The binder covers a mostly helical face of the metal binding domain of Ada from Chitinophaga, along with the loops beside it. This surface mixes aromatic and aliphatic side chains with histidines and positively charged residues. The binder is a 66-residue minibinder.

Target sequence: MWYHRDLHWLQLGRLIHQEKITLGGNQSLKIYGTLSCYSGKRMKNANRVFFADEAEAIRNGYRPCAHCRRAAYLNWKLIAGSK

Starting binder sequence: GPPSEEDREKMERFLREAREIYEALRSGNASSSSPLLEGVTPEELLDVIRDIMRYGLFFLDDDDDQ

Predicted complex (target, then binder):
């Protein structure tokens, strides 16, 4: 897991280009999603994190985004609701 | 909504830095640069710039927000 605040844009871009980063997330909300959804000006860099894959995001206690990971979110919600 | 002047300034700062790095790599003047540039080719830099712009990851917080 990488923290955006610890990365220069060149380091970040190389990790994305090398497919070492494929997902983004919000550290405050503990939600992960696509790079397209978890990028841009709406999220402060201090809240933005990155993952190599979905397994890493789940290991770190992140849930799928209800918008860009809709199917995964519905499955997660079903499991959480059936406890 | 439309890009603010702050958003434009952040993008311009990113592009200025990216151009400076690109020129340093092409001219061979990157040898005294930070470890950040170690092993970076001009071709890789262009791919990286494309990805950063694609995802809008140049919207950096100011240091005083840290």
């Amino acid at each position: 897991m990488w923290y955006h605040r610890d990365l220069h844009w060149l380091q970040l871009g190389r990790l994305i280009h090398q497919e070492k980063i494929t997902l983004g997330g919000n550290q405050s909300l503990k939600i992960y999603g696509t790079l397209s959804c978890y990028s841009g000006k709406r999220m402060k860099n201090a809240n933005r994190v990155f993952f190599a894959d979905e397994a890493e995001a789940i290991r770190n206690g992140y849930r799928p985004c209800a918008h860009c990971r809709r199917a995964a979110y519905l499955n997660w919600k079903l499991i959480a609701g059936s406890k | 909504g439309p890009p603010s002047e702050e958003d434009r300034e952040k993008m311009e700062r990113f592009l200025r830095e990216a151009r400076e790095i690109y020129e340093a790599l092409r001219s061979g003047n990157a040898s005294s640069s930070s470890p950040l540039l170690e092993g970076v080719t001009p071709e890789e830099l262009l791919d990286v710039i494309r990805d950063i712009m694609r995802y809008g990851l140049f919207f950096l917080d100011d240091d005083d927000d840290q």

Every structure here is computed, and every change in binding is a prediction rather than a measurement. Each variant is built on the running best, initially the starting binder, and replacements always refer to binder positions.

Problem: Is the variant with V to A at position 48 and D to E at position 51 predicted to be a stronger or weaker binder than the running best?

Solution: Stronger, and it becomes the running best. Both positions lie in the binder's second helix. V48 touches target W9, L10, G13 and R14, whereas A48 meets only G13 and R14. The longer E51 keeps the contact with target I16 and adds a hydrogen bond to target H17, as does binder D47. A small side chain facing glycine may let the helices sit closer, but either replacement could be responsible.

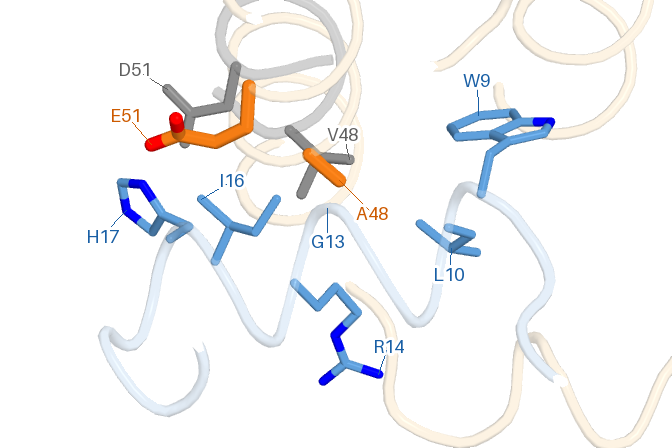
V to A at position 48 and D to E at position 51, with old side chains gray, new ones orange, and target W9, L10, G13, R14, I16 and H17 blue. Only one of the repeated predictions is pictured each time, with dashes for its possible hydrogen bonds; some don't hold up in repeat predictions, and the text doesn't count them.

Problem: Would the variant with L to I at position 45, I to E at position 52 and Y to Q at position 55 be expected to bind less well than the running best?

Solution: Yes, far less well. In the second helix, I45 trades target W9 for L10. E52 hydrogen-bonds to the backbone of target G13 but loses L12, and Q55 gives up target I16 and S36. The binder shifts, probably because polar side chains suit this largely nonpolar patch poorly.

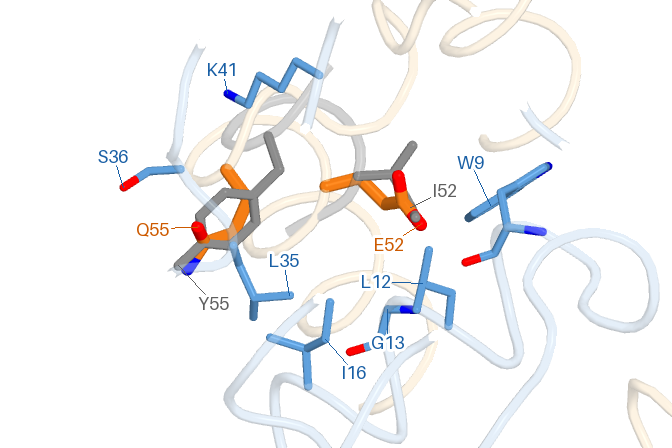
Y to Q at position 55 and I to E at position 52, with target W9, L12, G13, I16, L35, S36 and K41.

Problem: With F to W at position 14 and V to E at position 40, does the modelled binder become less sticky toward the target?

Solution: Yes, less sticky. In the first helix, binder W14 still meets target W9. Loop residue E40 swaps a nonpolar contact with target R14 for a salt bridge, but binder E44 loses its own bridge there. The charge pairing may simply move, and the bulkier tryptophan may fit less well.

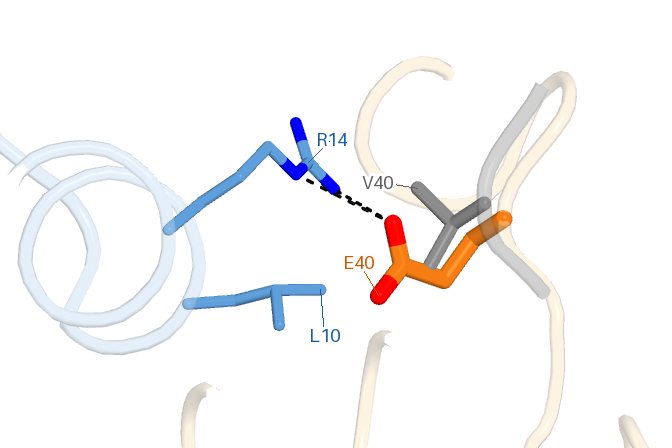
V to E at position 40, with target L10 and R14.

Problem: Say what L to A at position 37, I to V at position 49 and L to D at position 60 do to the predicted interaction.

Solution: They tighten it, and all three carry forward. Loop position 37 grazes target L10 before and after, and V49 retains target W9. D60, in the final loop, loses a backbone hydrogen bond with target N45, but binder D61 gains one and meets target K44. Binder Y55 also bonds backbone to backbone with target G40. The loop may settle better, though no replacement is isolated.

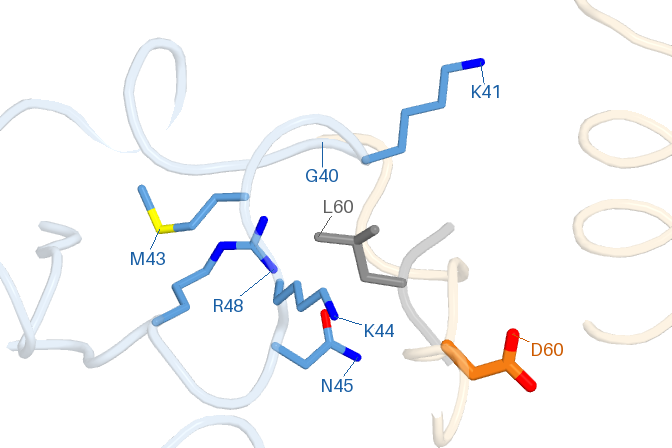
L to D at position 60, with target G40, K41, K44, N45 and R48.

Problem: True or false: the variant with D to E at position 7 and F to M at position 14 is predicted to bind less tightly than the running best.

Solution: True. In the first helix, E7 preserves the salt bridge to target K41. M14 still touches target W9, but binder I21 no longer does, suggesting that flexible methionine supports this cluster less well than a phenyl ring.

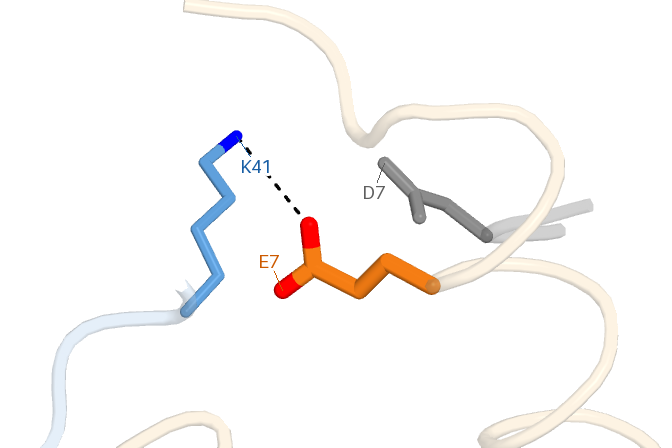
D to E at position 7, with target K41.

Problem: What consequence do F to M at position 14, S to L at position 33 and L to P at position 36 have for computed binding?

Solution: Binding becomes weaker. Loop position 33 stays clear of the target, and P36 keeps leucine's contacts with target H8 and Q11. With M14, binder I21 again leaves target W9, and the Y55 bond to target G40 also disappears.

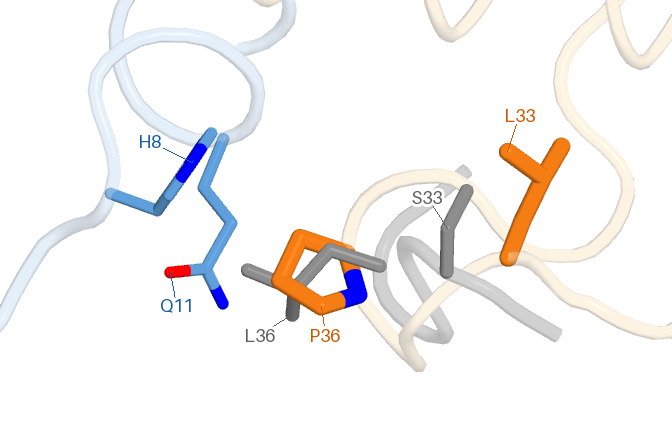
L to P at position 36 and S to L at position 33, with target H8 and Q11.

Problem: Is the variant with P to M at position 3, S to A at position 27 and L to P at position 36 a stronger or weaker predicted binder?

Solution: Neither; it is about on par, and the running best stays. Positions 3 and 27 make no lasting target contact. P36 holds target H8 but loses Q11, apparently at little cost, which points toward M14 in the previous variant.

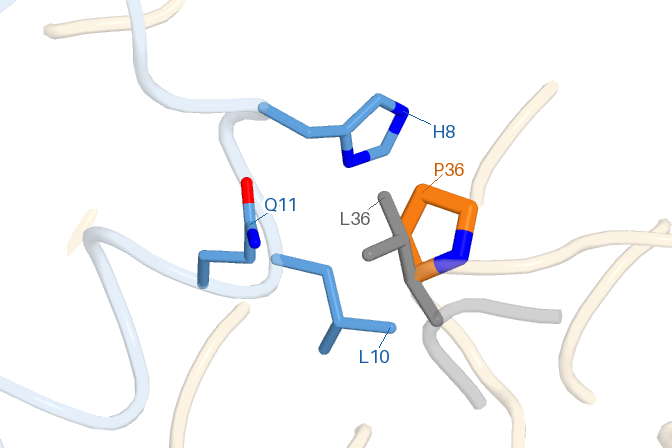
L to P at position 36, with target H8, L10 and Q11.

Problem: Would the variant with F to N at position 14 and Y to K at position 55 be expected to bind less well?

Solution: Yes, much less well. N14 hydrogen-bonds to target W9, but the binder shifts, and its E17 and I21 stop resting against that ring. K55 keeps target I16 and L35 while losing S36 and the G40 bond. The new polar bond seems a poor exchange for two aromatic rings.

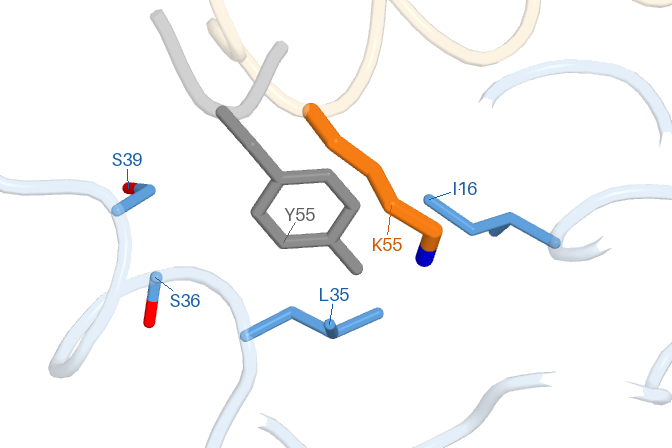
Y to K at position 55, with target I16, L35, S36 and S39.

Problem: With D to E at position 7, F to M at position 14 and L to P at position 36, is the binder predicted to become less sticky?

Solution: Yes, less sticky. E7 touches target K41 without a salt bridge, P36 loses target Q11, and binder D61 loses its contact with target K44 and its bond to N45. M14 once more coincides with binder I21 leaving target W9.

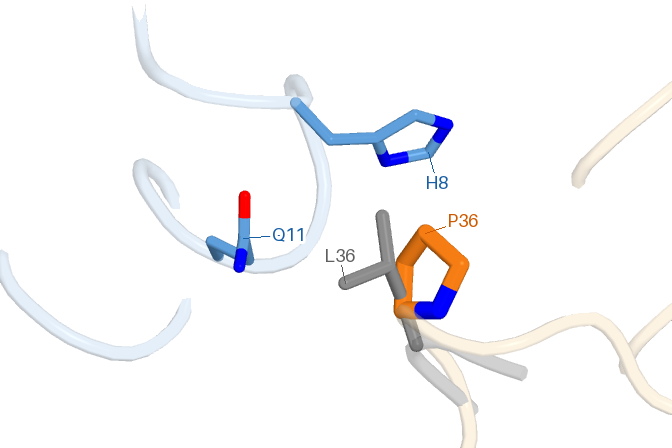
L to P at position 36, with target H8 and Q11.

Problem: Say what E to D at position 51 and F to Y at position 59 do to the modelled interaction.

Solution: Nothing notable; it holds, and the running best is unchanged. D51 retains target I16 and the hydrogen bond to H17. Loop residue Y59 retains target K41 and the backbone bond with N45. Since either acid serves at 51, the first variant's gain may owe more to A48.

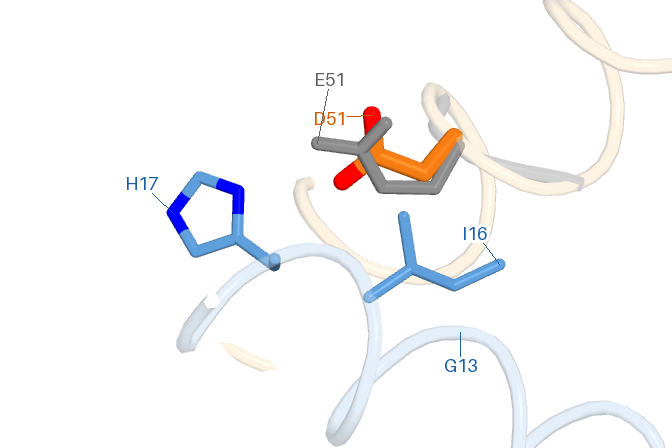
E to D at position 51, with target G13, I16 and H17.

Problem: True or false: the variant with E to R at position 20, R to K at position 54 and F to P at position 59 binds less tightly in the prediction.

Solution: False; binding is roughly equal, and the variant is not kept. Helix positions 20 and 54 have no persistent target contact. P59 moves from target K41 and N45 to W9, and binder D7 loses its salt bridge to K41. Binder F58 and D60 now bond to target N45, perhaps compensating.

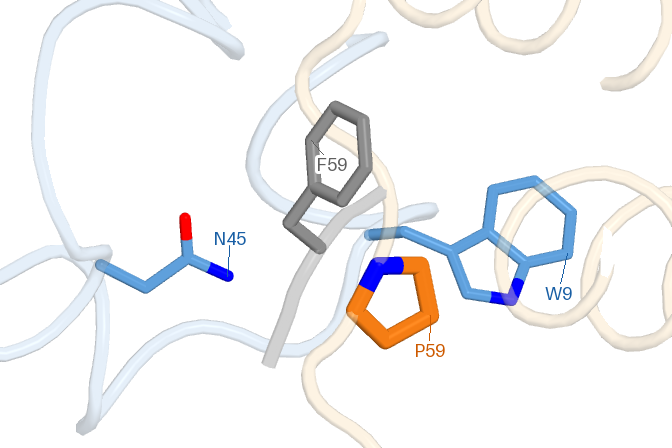
F to P at position 59, with the old binder laid onto the new pose, and target W9 and N45.

Problem: What consequence do E to F at position 17 and A to D at position 48 have for predicted binding?

Solution: Binding becomes far weaker, and the binder cannot be placed reliably, so its new contacts are unknown. Phenylalanine cannot make the hydrogen bonds that E17, in the first helix, offers target H8 and W9. Aspartate plausibly crowds target G13 with a charged group.

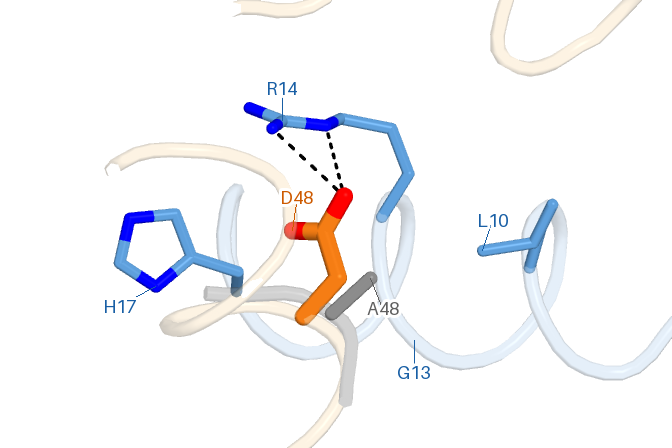
A to D at position 48, with target L10, G13, R14 and H17.

Problem: Is the variant with F to M at position 14, L to P at position 36 and L to V at position 45 predicted to be stronger or weaker?

Solution: Weaker. The shorter V45 only brushes target W9, and P36 loses target Q11. M14 keeps W9, but binder I21 moves from it to target L10. A looser enclosure of the tryptophan is a likely cause.

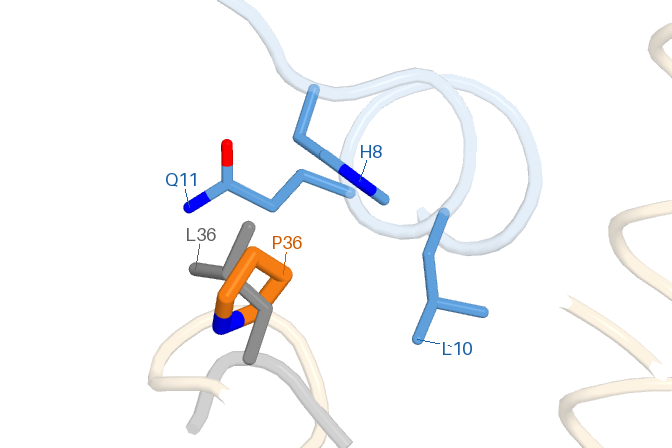
L to P at position 36, with target H8, L10 and Q11.

Problem: Would the variant with V to L at position 40 and Q to N at position 66 be expected to bind less well?

Solution: No, about as well, so the running best stands. L40 reaches target L10 as well as R14, while binder E44 loses its salt bridge to R14, possibly an even trade. The terminal position 66 makes no regular contact.

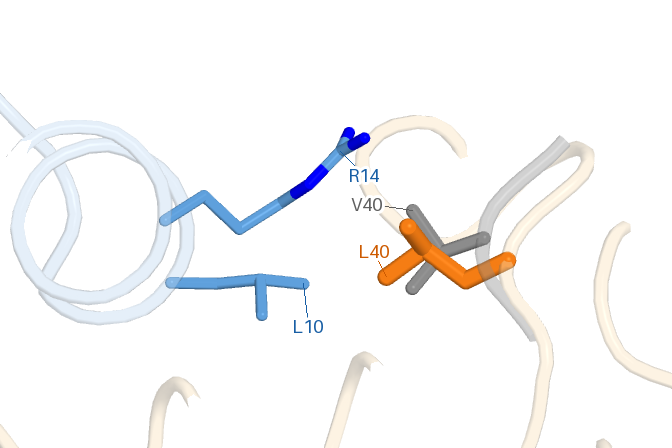
V to L at position 40, with target L10 and R14.

Problem: With E to I at position 17 and A to N at position 48, does the computed binder become less sticky?

Solution: Yes, far less sticky. I17 abandons target H8 and W9. N48 adds hydrogen bonds to the backbone of target L10 and R14, but binder V40 loses R14. Lost bonds at 17, extra bulk at 48, or both may be responsible.

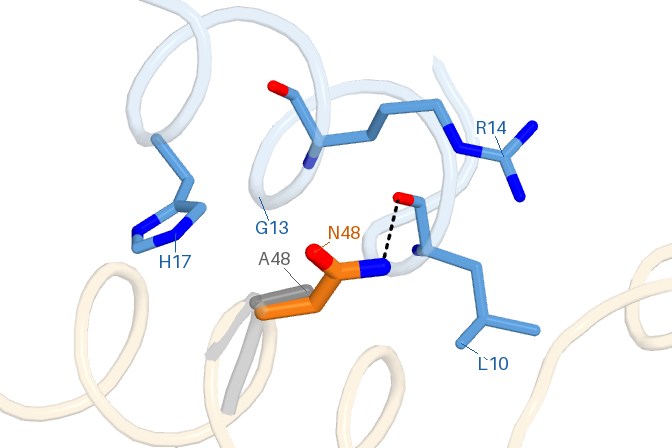
A to N at position 48, with target L10, G13, R14 and H17.

Problem: Say what E to P at position 17, A to V at position 18 and F to L at position 59 do to the predicted interaction.

Solution: They loosen it. P17 loses target H8 and W9 and may distort the first helix, although V18 keeps alanine's contact with W9. L59 only skims target K41 and drops the bond with N45. Position 59 tolerates other changes, so 17 is the likelier cause.

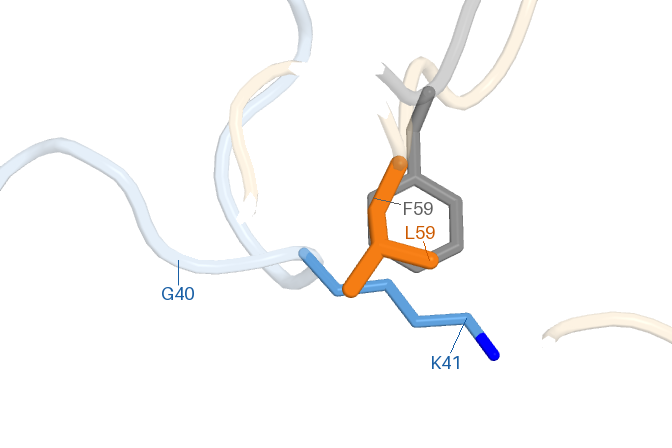
F to L at position 59, with target G40 and K41.

Problem: True or false: the variant with F to R at position 14, L to I at position 36 and F to M at position 59 is predicted to bind less tightly.

Solution: True, by a wide margin. I36 adds target L10, and M59 loses target K41. The binder's new arginine touches target W9, but binder E17 and I21 no longer lie against the ring. A charge in this nonpolar cluster probably disrupts it.

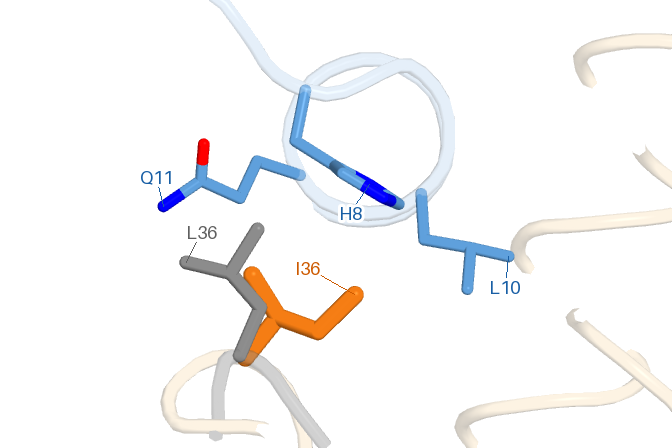
L to I at position 36, with target H8, L10 and Q11.

The best design overall is the fourth variant, predicted to bind better than the start. It carries A37, A48, V49, E51 and D60, and its interface is modelled with confidence.

Final binder sequence: GPPSEEDREKMERFLREAREIYEALRSGNASSSSPLAEGVTPEELLDAVREIMRYGLFFDDDDDDQ

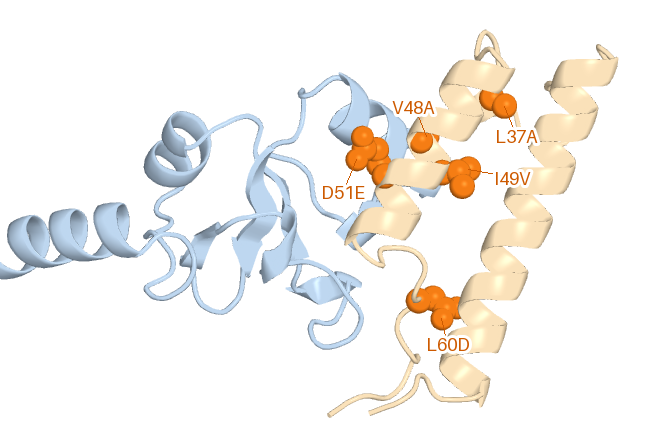
The final complex, with the target pale blue, the binder pale orange, and side chains that differ from the start as orange spheres.

The predictions favor a nonpolar enclosure for target W9, built from binder F14, A18, I21, L45, V49 and I52, with E17 hydrogen-bonding to target H8 and W9. Every variant that replaces F14 or E17 fares worse, though always alongside other replacements. They also favor small A48 opposite target G13, an acid at 51 for target H17, and aromatic Y55 against target I16, L35 and S36. Binder D61 reaches target K44 and N45, while positions 36 and 59 allow some variety.

The predictions argue against polar or charged side chains at binder positions 14, 48 and 52, and against trading Y55 for glutamine or lysine. On this surface, a new hydrogen bond or salt bridge does not appear to repay disturbed packing.